Engineer: The target is a type II toxin-antitoxin system RelE/ParE family toxin from Bacteroidota: MELKIFWSQLAEDQLIDIFQAGVKIAKKIVTDIVDKTIDIDKNPKIGQTEELLKDRKQEFRYLVSSNYKIIYYINLETQRIVIANVFDTRQNPEKLSETK

The starting nanobody, numbered sequentially along its chain, is: QVQLVESGGGLVQAGGSLRLSCAASGFLFIVWRMEWYRQAPGKEREGVAAIEQGGHGTRYADSVKGRFTISRDNAKNTVYLQMNSLKPEDTAVYYCNVESQNEERGGLQYWGQGTQVTVSA

This is the structural model for those sequences.
């Protein structure tokens, strides 16, 4: 079974916002985030359970890159790993509720 | 808007090499999967090579395995196809393709204009 990585519109927009900071460090941050996600398809449970979202049916997990939580879940019906939120941990944690 | 521009095609003798480039703009290149396709005169368009987001994995058509190498440079938003040991059968227009890996918009495809590769005997 081969899972492909897909991105929610929220997560793409967050990467675009980081990238549009426009400097070398912003591009490295985006690259590091994408690189962090690469091996999830071989080890889907590699990320920690996201306790602030444990009431959600998706069973969200996360990885950390720099100041960002990479919030993801596995959609077995579509055989996709969905990156749902690239959350800047410098924000109020309650904003994790915007994860869809 | 999404734009893909291929370059590097040309005329080459059998056994020779070419390197194709596909410059991309208008999308977040690093998170989308990129492919090369080709179409020979009178034939259907066929997949040649694919590279996953971030450069994670590659796949090749059996007819080109060991001769062609796909790669991506995420800093330059560019995909390459290194073609070695070229054969007359590789003569075709080569196209760059991207398929959206956005969960809400999956399945949308974008194509370049193509670049001609001609391999003489």
């Amino acid at each position: 079974m081969e899972l492909k990585i897909f991105w929610s519109q929220l997560a793409e927009d967050q990467l675009i916002d980081i990238f549009q900071a426009g400097v070398k460090i912003a591009k490295k941050i985006v690259t590091d985030i994408v690189d962090k996600t690469i091996d999830i398809d071989k080890n889907p449970k590699i990320g920690q359970t996201e306790e602030l979202l444990k009431d959600r049916k998706q069973e969200f997990r996360y990885l950390v890159s720099s100041n960002y939580k990479i919030i993801y879940y596995i959609n077995l019906e579509t055989q996709r790993i969905v990156i749902a939120n690239v959350f800047d941990t410098r924000q109020n944690p309650e904003k994790l509720s915007e994860t869809k | 808007q999404v734009q893909l521009v291929e370059s590097g095609g040309g005329l080459v003798q059998a056994g020779g090499s070419l390197r194709l480039s596909c410059a991309a703009s208008g999308f977040l290149f690093i998170v989308w999967r990129m492919e090369w396709y080709r179409q020979a005169p009178g034939k259907e368009r066929e997949g040649v090579a694919a590279i996953e987001q971030g450069g994670h994995g590659t796949r090749y058509a059996d007819s080109v395995k060991g001769r062609f190498t796909i790669s991506r440079d995420n800093a330059k938003n560019t995909v390459y196809l290194q073609m070695n040991s070229l054969k007359p059968e590789d003569t075709a227009v080569y196209y760059c393709n991207v398929e959206s890996q956005n969960e809400e918009r999956g399945g949308l495809q974008y194509w370049g204009q193509g670049t001609q590769v001609t391999v003489s005997a």

Analyst: Every structure and effect here comes from computational prediction rather than measurement.

Engineer: Should changing the binder's glutamate 52 to arginine, in CDR2, make binding worse?

Analyst: Yes, it is predicted to be worse. Glu52 has no stable contact, whereas arginine forms a salt bridge with the target's Asp41 and a hydrogen bond to its Ile38 backbone. However, the binder's Gln53 gives up its hydrogen bond to target Trp7 and settles against Val34, which may offset those gains.

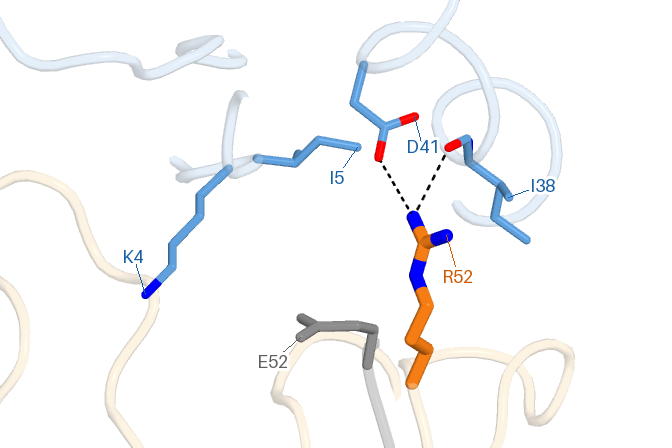
Glutamate 52 to arginine near target Ile38 and Asp41, with the old side chain gray, the new one orange and target residues blue. Dashes in these pictures mark polar contacts in a single prediction; some don't hold up in repeat predictions, and the text doesn't count them.

Engineer: Does the glutamate 52 to aspartate variant lose affinity?

Analyst: Yes, predicted affinity drops. Neither acid holds a steady contact, but the binder's Gln53 again loses target Trp7, and CDR1 rearranges: Phe27 gains helix contacts while Leu28 and Trp32 shed some. Glu52 may support its neighbours indirectly, and it stays.

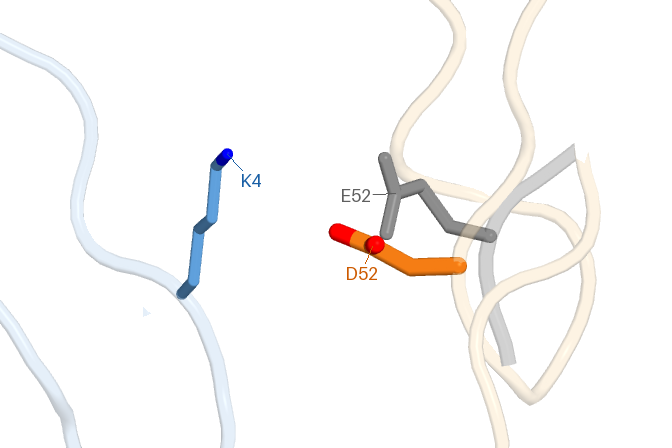
Glutamate 52 to aspartate, with target Lys4.

Engineer: What is the expected effect of glycine 106 to leucine, in CDR3?

Analyst: Essentially none is expected. Glycine only grazes the target's Phe6. Leucine rests against Phe6 and Arg80, while the binder's Glu104 slips off target Ser8. There seems to be room for a side chain but little reward, so the starting design remains the current lead.

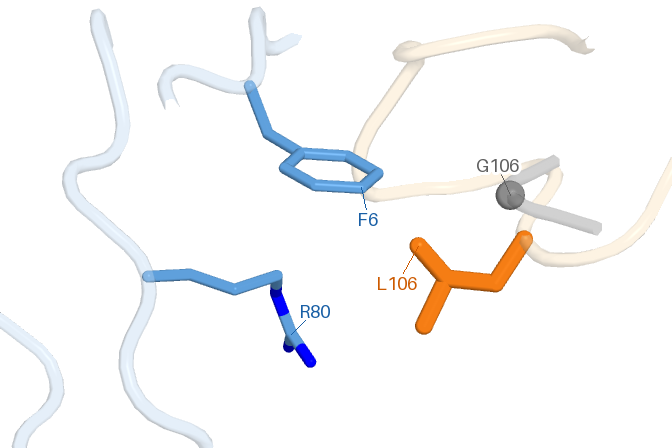
Glycine 106 to leucine, with target Phe6 and Arg80.

Engineer: Would glutamate 104 to arginine, together with glycine 106 to aspartate, hurt the binder's grip?

Analyst: Yes, the modelled grip is much weaker. Arg104 pairs with target Asp13 and Asp106 with target Arg80, but position 104 loses its contact with Ser8 and its hydrogen bond to the Gln9 backbone. The binder's Gln101 also lets go of the Ile5 backbone and Phe6. New salt bridges apparently cannot repay a disturbed fit along this strand, though neither substitution can be blamed alone.

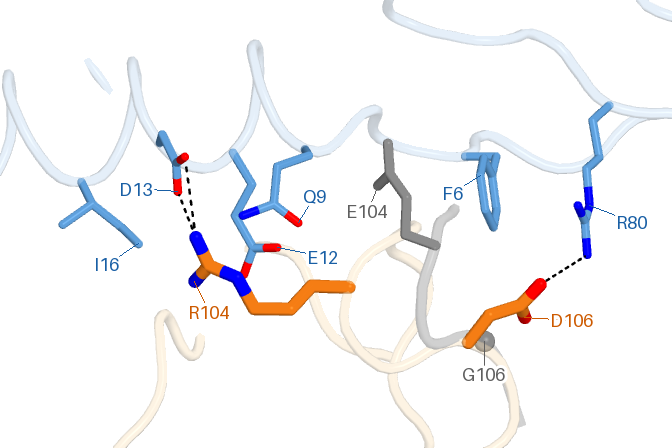
Glutamate 104 to arginine and glycine 106 to aspartate, with the old binder overlaid on the new pose beside target Phe6, Gln9, Asp13 and Arg80.

Engineer: Is binding stronger or weaker with leucine 28 to arginine, in CDR1?

Analyst: Weaker, by prediction. Leucine lies against Leu15 and Ile16 on a target helix, while arginine only brushes Ile16. The binder's Ile30 also loses target Thr31 and Val34. A charged group is probably a poor match for this greasy patch, so Leu28 stays.

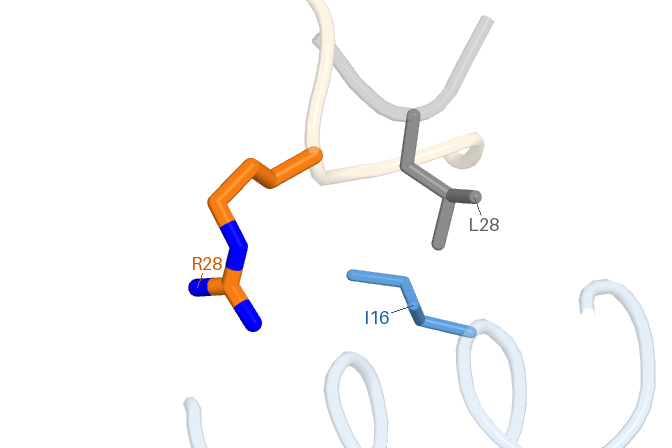
Leucine 28 to arginine near target Ile16, with the old binder overlaid on the new pose.

Engineer: What's the likely effect of glycine 54 to proline in CDR2 plus serine 100 to methionine in CDR3?

Analyst: Likely a gain in binding, and this variant becomes the current lead. Direct contacts explain little: Pro54, like the glycine, only skims the target helix around Asp35, and Met100 has no stable contact where serine grazed Phe6. CDR1 shifts, however. The binder's Val31 trades target Trp7 for Leu15 and Val34, Trp32 takes up Trp7, and Ile30 leaves Thr31 and Val34. Proline may stiffen its loop, but the credit belongs to the pair.

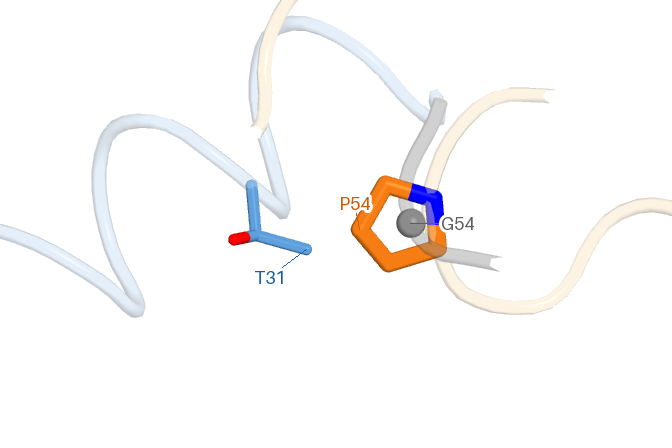
Glycine 54 to proline near target Thr31, with the old binder overlaid on the new pose.

Engineer: Should valine 31 to methionine, in CDR1, bind worse than the current lead?

Analyst: No, it should bind better, according to the prediction, and it is carried forward. Valine touches the target's Leu15 and Val34. Methionine keeps Leu15 and reaches Trp7 and Glu12 instead of Val34, while the binder's Ile30 regains target Thr31. A long, flexible side chain seems to fit between strand and helix, even though the binder's Asn102 loses its hydrogen bond to Glu12.

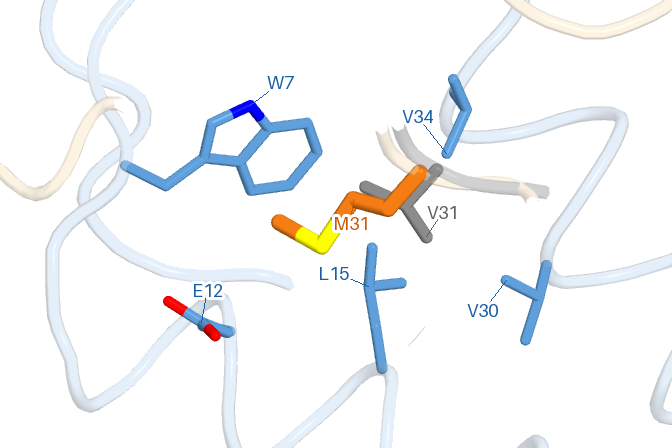
Valine 31 to methionine, with target Trp7, Glu12, Leu15 and Val34.

Engineer: Does glutamine 53 to proline, in CDR2, cost affinity?

Analyst: No, predicted affinity is preserved. In the current lead, Gln53 leans on the target's Val34 and Ile38, and proline does the same, so nonpolar contact seems sufficient here. The binder's Pro54 gains some contact while Ile30 and His56 lose some. Glutamine is retained.

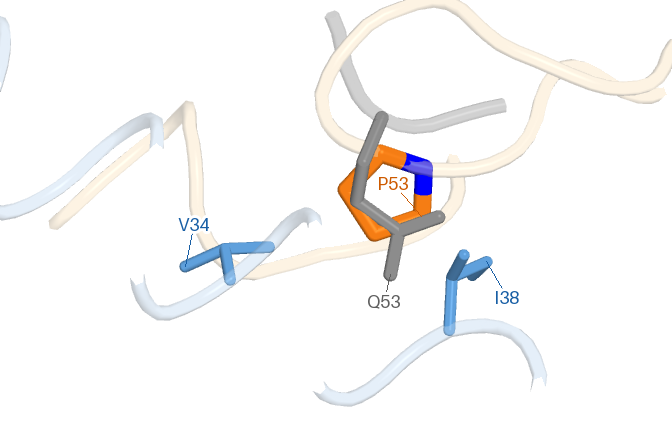
Glutamine 53 to proline, with target Val34 and Ile38.

Engineer: What should we expect from asparagine 102 to tyrosine with glutamate 103 to tryptophan, both in CDR3?

Analyst: They are expected to diminish binding sharply. Tyr102 swaps a hydrogen bond to target Gln9 for one to Glu12. Trp103 keeps the backbone pairing with target Trp7 and the contact with Val82, but loses glutamate's salt bridge and backbone hydrogen bond to Arg80. Removing that charge partner is a plausible cause, although this variant does not isolate it.

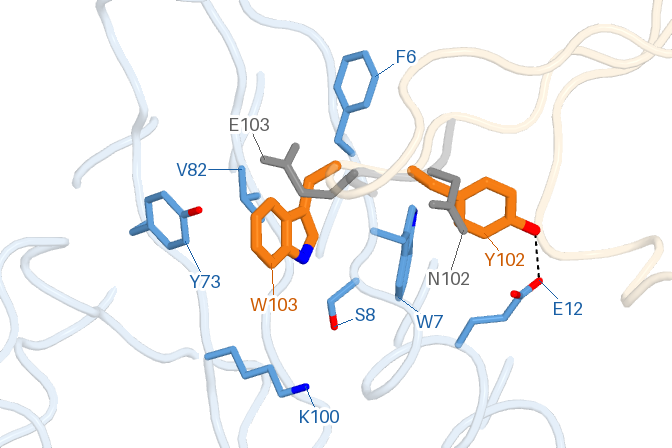
Asparagine 102 to tyrosine and glutamate 103 to tryptophan, with target Trp7, Glu12, Tyr73 and Val82.

Engineer: Would methionine 31 to phenylalanine, with glycine 107 to serine in CDR3, hurt the grip?

Analyst: Yes, it is predicted to weaken binding greatly. Phenylalanine keeps target Trp7 and Leu15 but exchanges Glu12 for Val34, and the binder's Gln53 loses Ile38. Ser107 grazes target Phe6, just as glycine does. The contacts hardly explain so large a drop; the rigid ring may fit badly, or the loop may need glycine's flexibility.

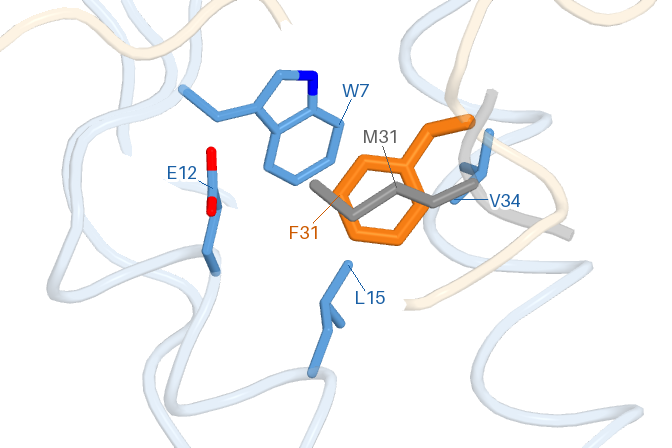
Methionine 31 to phenylalanine, with target Trp7, Glu12, Leu15 and Val34.

Engineer: Stronger or weaker for isoleucine 30 to leucine with methionine 31 to alanine?

Analyst: Weaker, as modelled. Ile30 sits against the target's Phe19, Val30 and Thr31, which leucine only skims. Alanine gives up methionine's contacts with Trp7, Glu12 and Leu15 and merely brushes Val34. Together they appear to leave the hydrophobic surface underfilled.

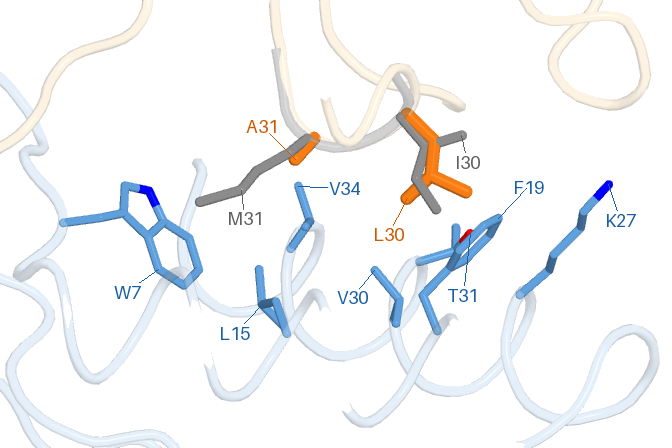
Isoleucine 30 to leucine and methionine 31 to alanine, with target Trp7, Leu15, Phe19, Val30, Thr31 and Val34.

Engineer: What's the likely effect of asparagine 102 to arginine?

Analyst: Likely no real change, so the current lead stands. A hydrogen bond to the target's Gln9 gives way to a salt bridge with its Glu12. This looks like an even exchange of polar partners.

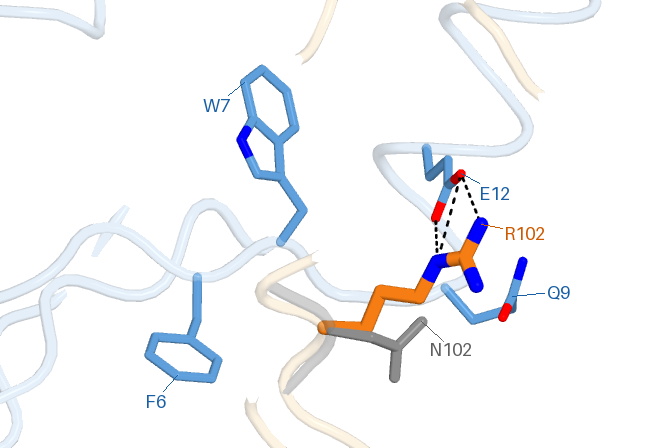
Asparagine 102 to arginine, with target Gln9 and Glu12.

Engineer: Should methionine 31 to isoleucine bind worse than the current lead?

Analyst: Yes, the prediction is worse. Isoleucine touches target Leu15 and Val34, as valine does, and misses Trp7 and Glu12. The binder's Ile30 also loses Thr31, and Glu103 its backbone hydrogen bond to Arg80. Hydrophobicity alone seems insufficient here; methionine's unbranched reach probably matters.

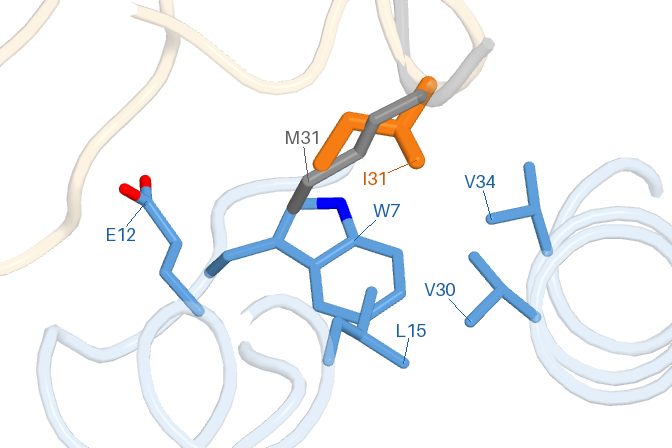
Methionine 31 to isoleucine, with target Trp7, Glu12, Leu15 and Val34.

Engineer: Does glutamine 101 to phenylalanine, in CDR3, lose affinity?

Analyst: No, it gains predicted affinity and becomes the current lead. Phenylalanine preserves the backbone hydrogen bond with target Trp7 and the contact with Phe6, and adds contact with Lys4. The ring plausibly covers Phe6 and the lysine's hydrocarbon stretch better than a polar amide does.

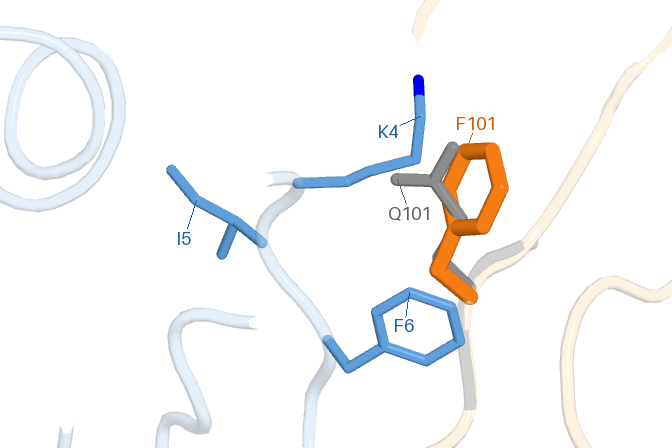
Glutamine 101 to phenylalanine, with target Lys4, Ile5 and Phe6.

Engineer: What is the expected effect of glycine 106 to aspartate on its own?

Analyst: It is expected to diminish binding. Where glycine only brushes target Phe6 and Arg80, aspartate touches Phe6 and forms a salt bridge with Arg80. But the binder's Glu103 loses both its salt bridge and its backbone hydrogen bond to that arginine. Since leucine is tolerated at 106, competition between the acids is a likelier problem than size.

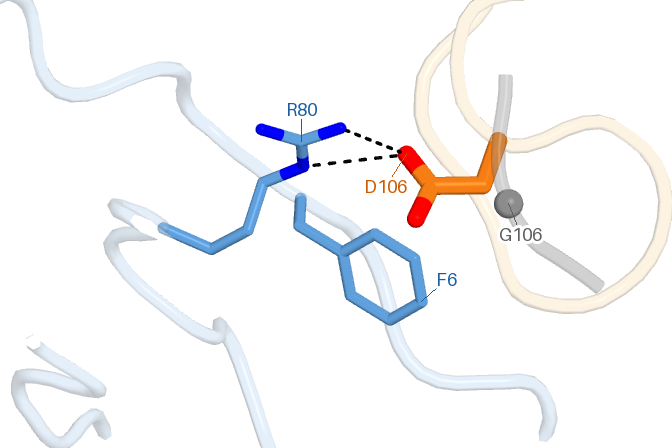
Glycine 106 to aspartate, with target Phe6 and Arg80.

Engineer: Would phenylalanine 101 to leucine, combined with glycine 106 to aspartate, hurt the grip?

Analyst: Yes, modelled binding weakens. Leucine keeps phenylalanine's contacts with target Lys4, Phe6 and Trp7. Asp106 again pairs with Arg80, and the binder's Glu103 again loses its backbone hydrogen bond there. Aspartate alone is already unfavorable, so leucine's own effect is unclear.

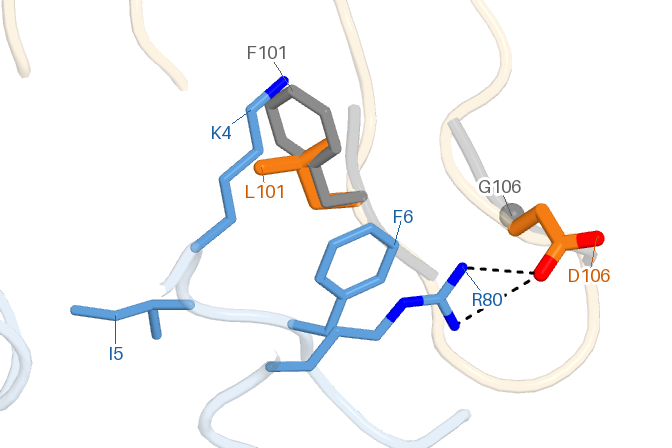
Phenylalanine 101 to leucine and glycine 106 to aspartate, with target Lys4, Phe6 and Arg80.

Engineer: Which design comes out best overall?

Analyst: The one combining valine 31 to methionine, glycine 54 to proline, serine 100 to methionine and glutamine 101 to phenylalanine. It is predicted to bind far better than the start, with a confidently modelled interface. Its sequence is: QVQLVESGGGLVQAGGSLRLSCAASGFLFIMWRMEWYRQAPGKEREGVAAIEQPGHGTRYADSVKGRFTISRDNAKNTVYLQMNSLKPEDTAVYYCNVEMFNEERGGLQYWGQGTQVTVSA

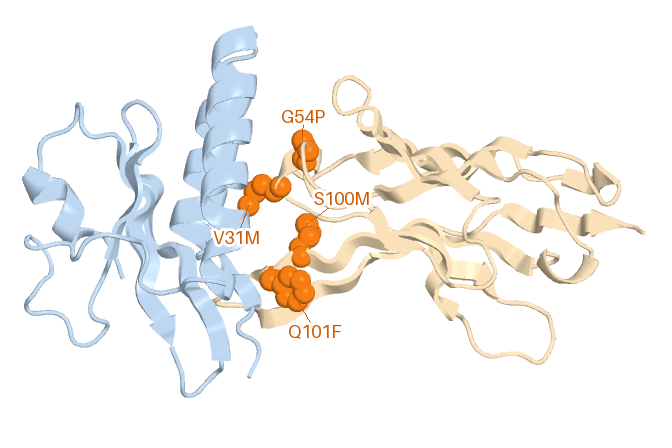
The final complex, with the target pale blue, the binder pale orange and side chains that differ from the start as orange spheres.

Engineer: What does this target want from a binder?

Analyst: The predictions favor nonpolar CDR1 side chains against its helices: Leu28 on target Leu15, Ile16 and Phe19, Ile30 on Phe19, Val30 and Thr31, and a long, flexible Met31 reaching Trp7, which the binder's Trp32 also touches. In CDR2, glutamine or proline at 53 covers target Val34 and Ile38, with His56 meeting Asp35 and Ile38. Glu52 and the Pro54 and Met100 pair are favored despite little direct contact.

In CDR3, they favor backbone pairing with target Trp7 from positions 101 and 103, a ring at 101 over Lys4 and Phe6, Glu103 paired with Arg80, and Glu104 against Ser8 and Gln9. Position 102 accepts asparagine or arginine. They disfavor arginine at 28, shorter or branched residues at 31, and a rival acid at 106. Above all, they argue against adding a salt bridge at the expense of contacts already in place.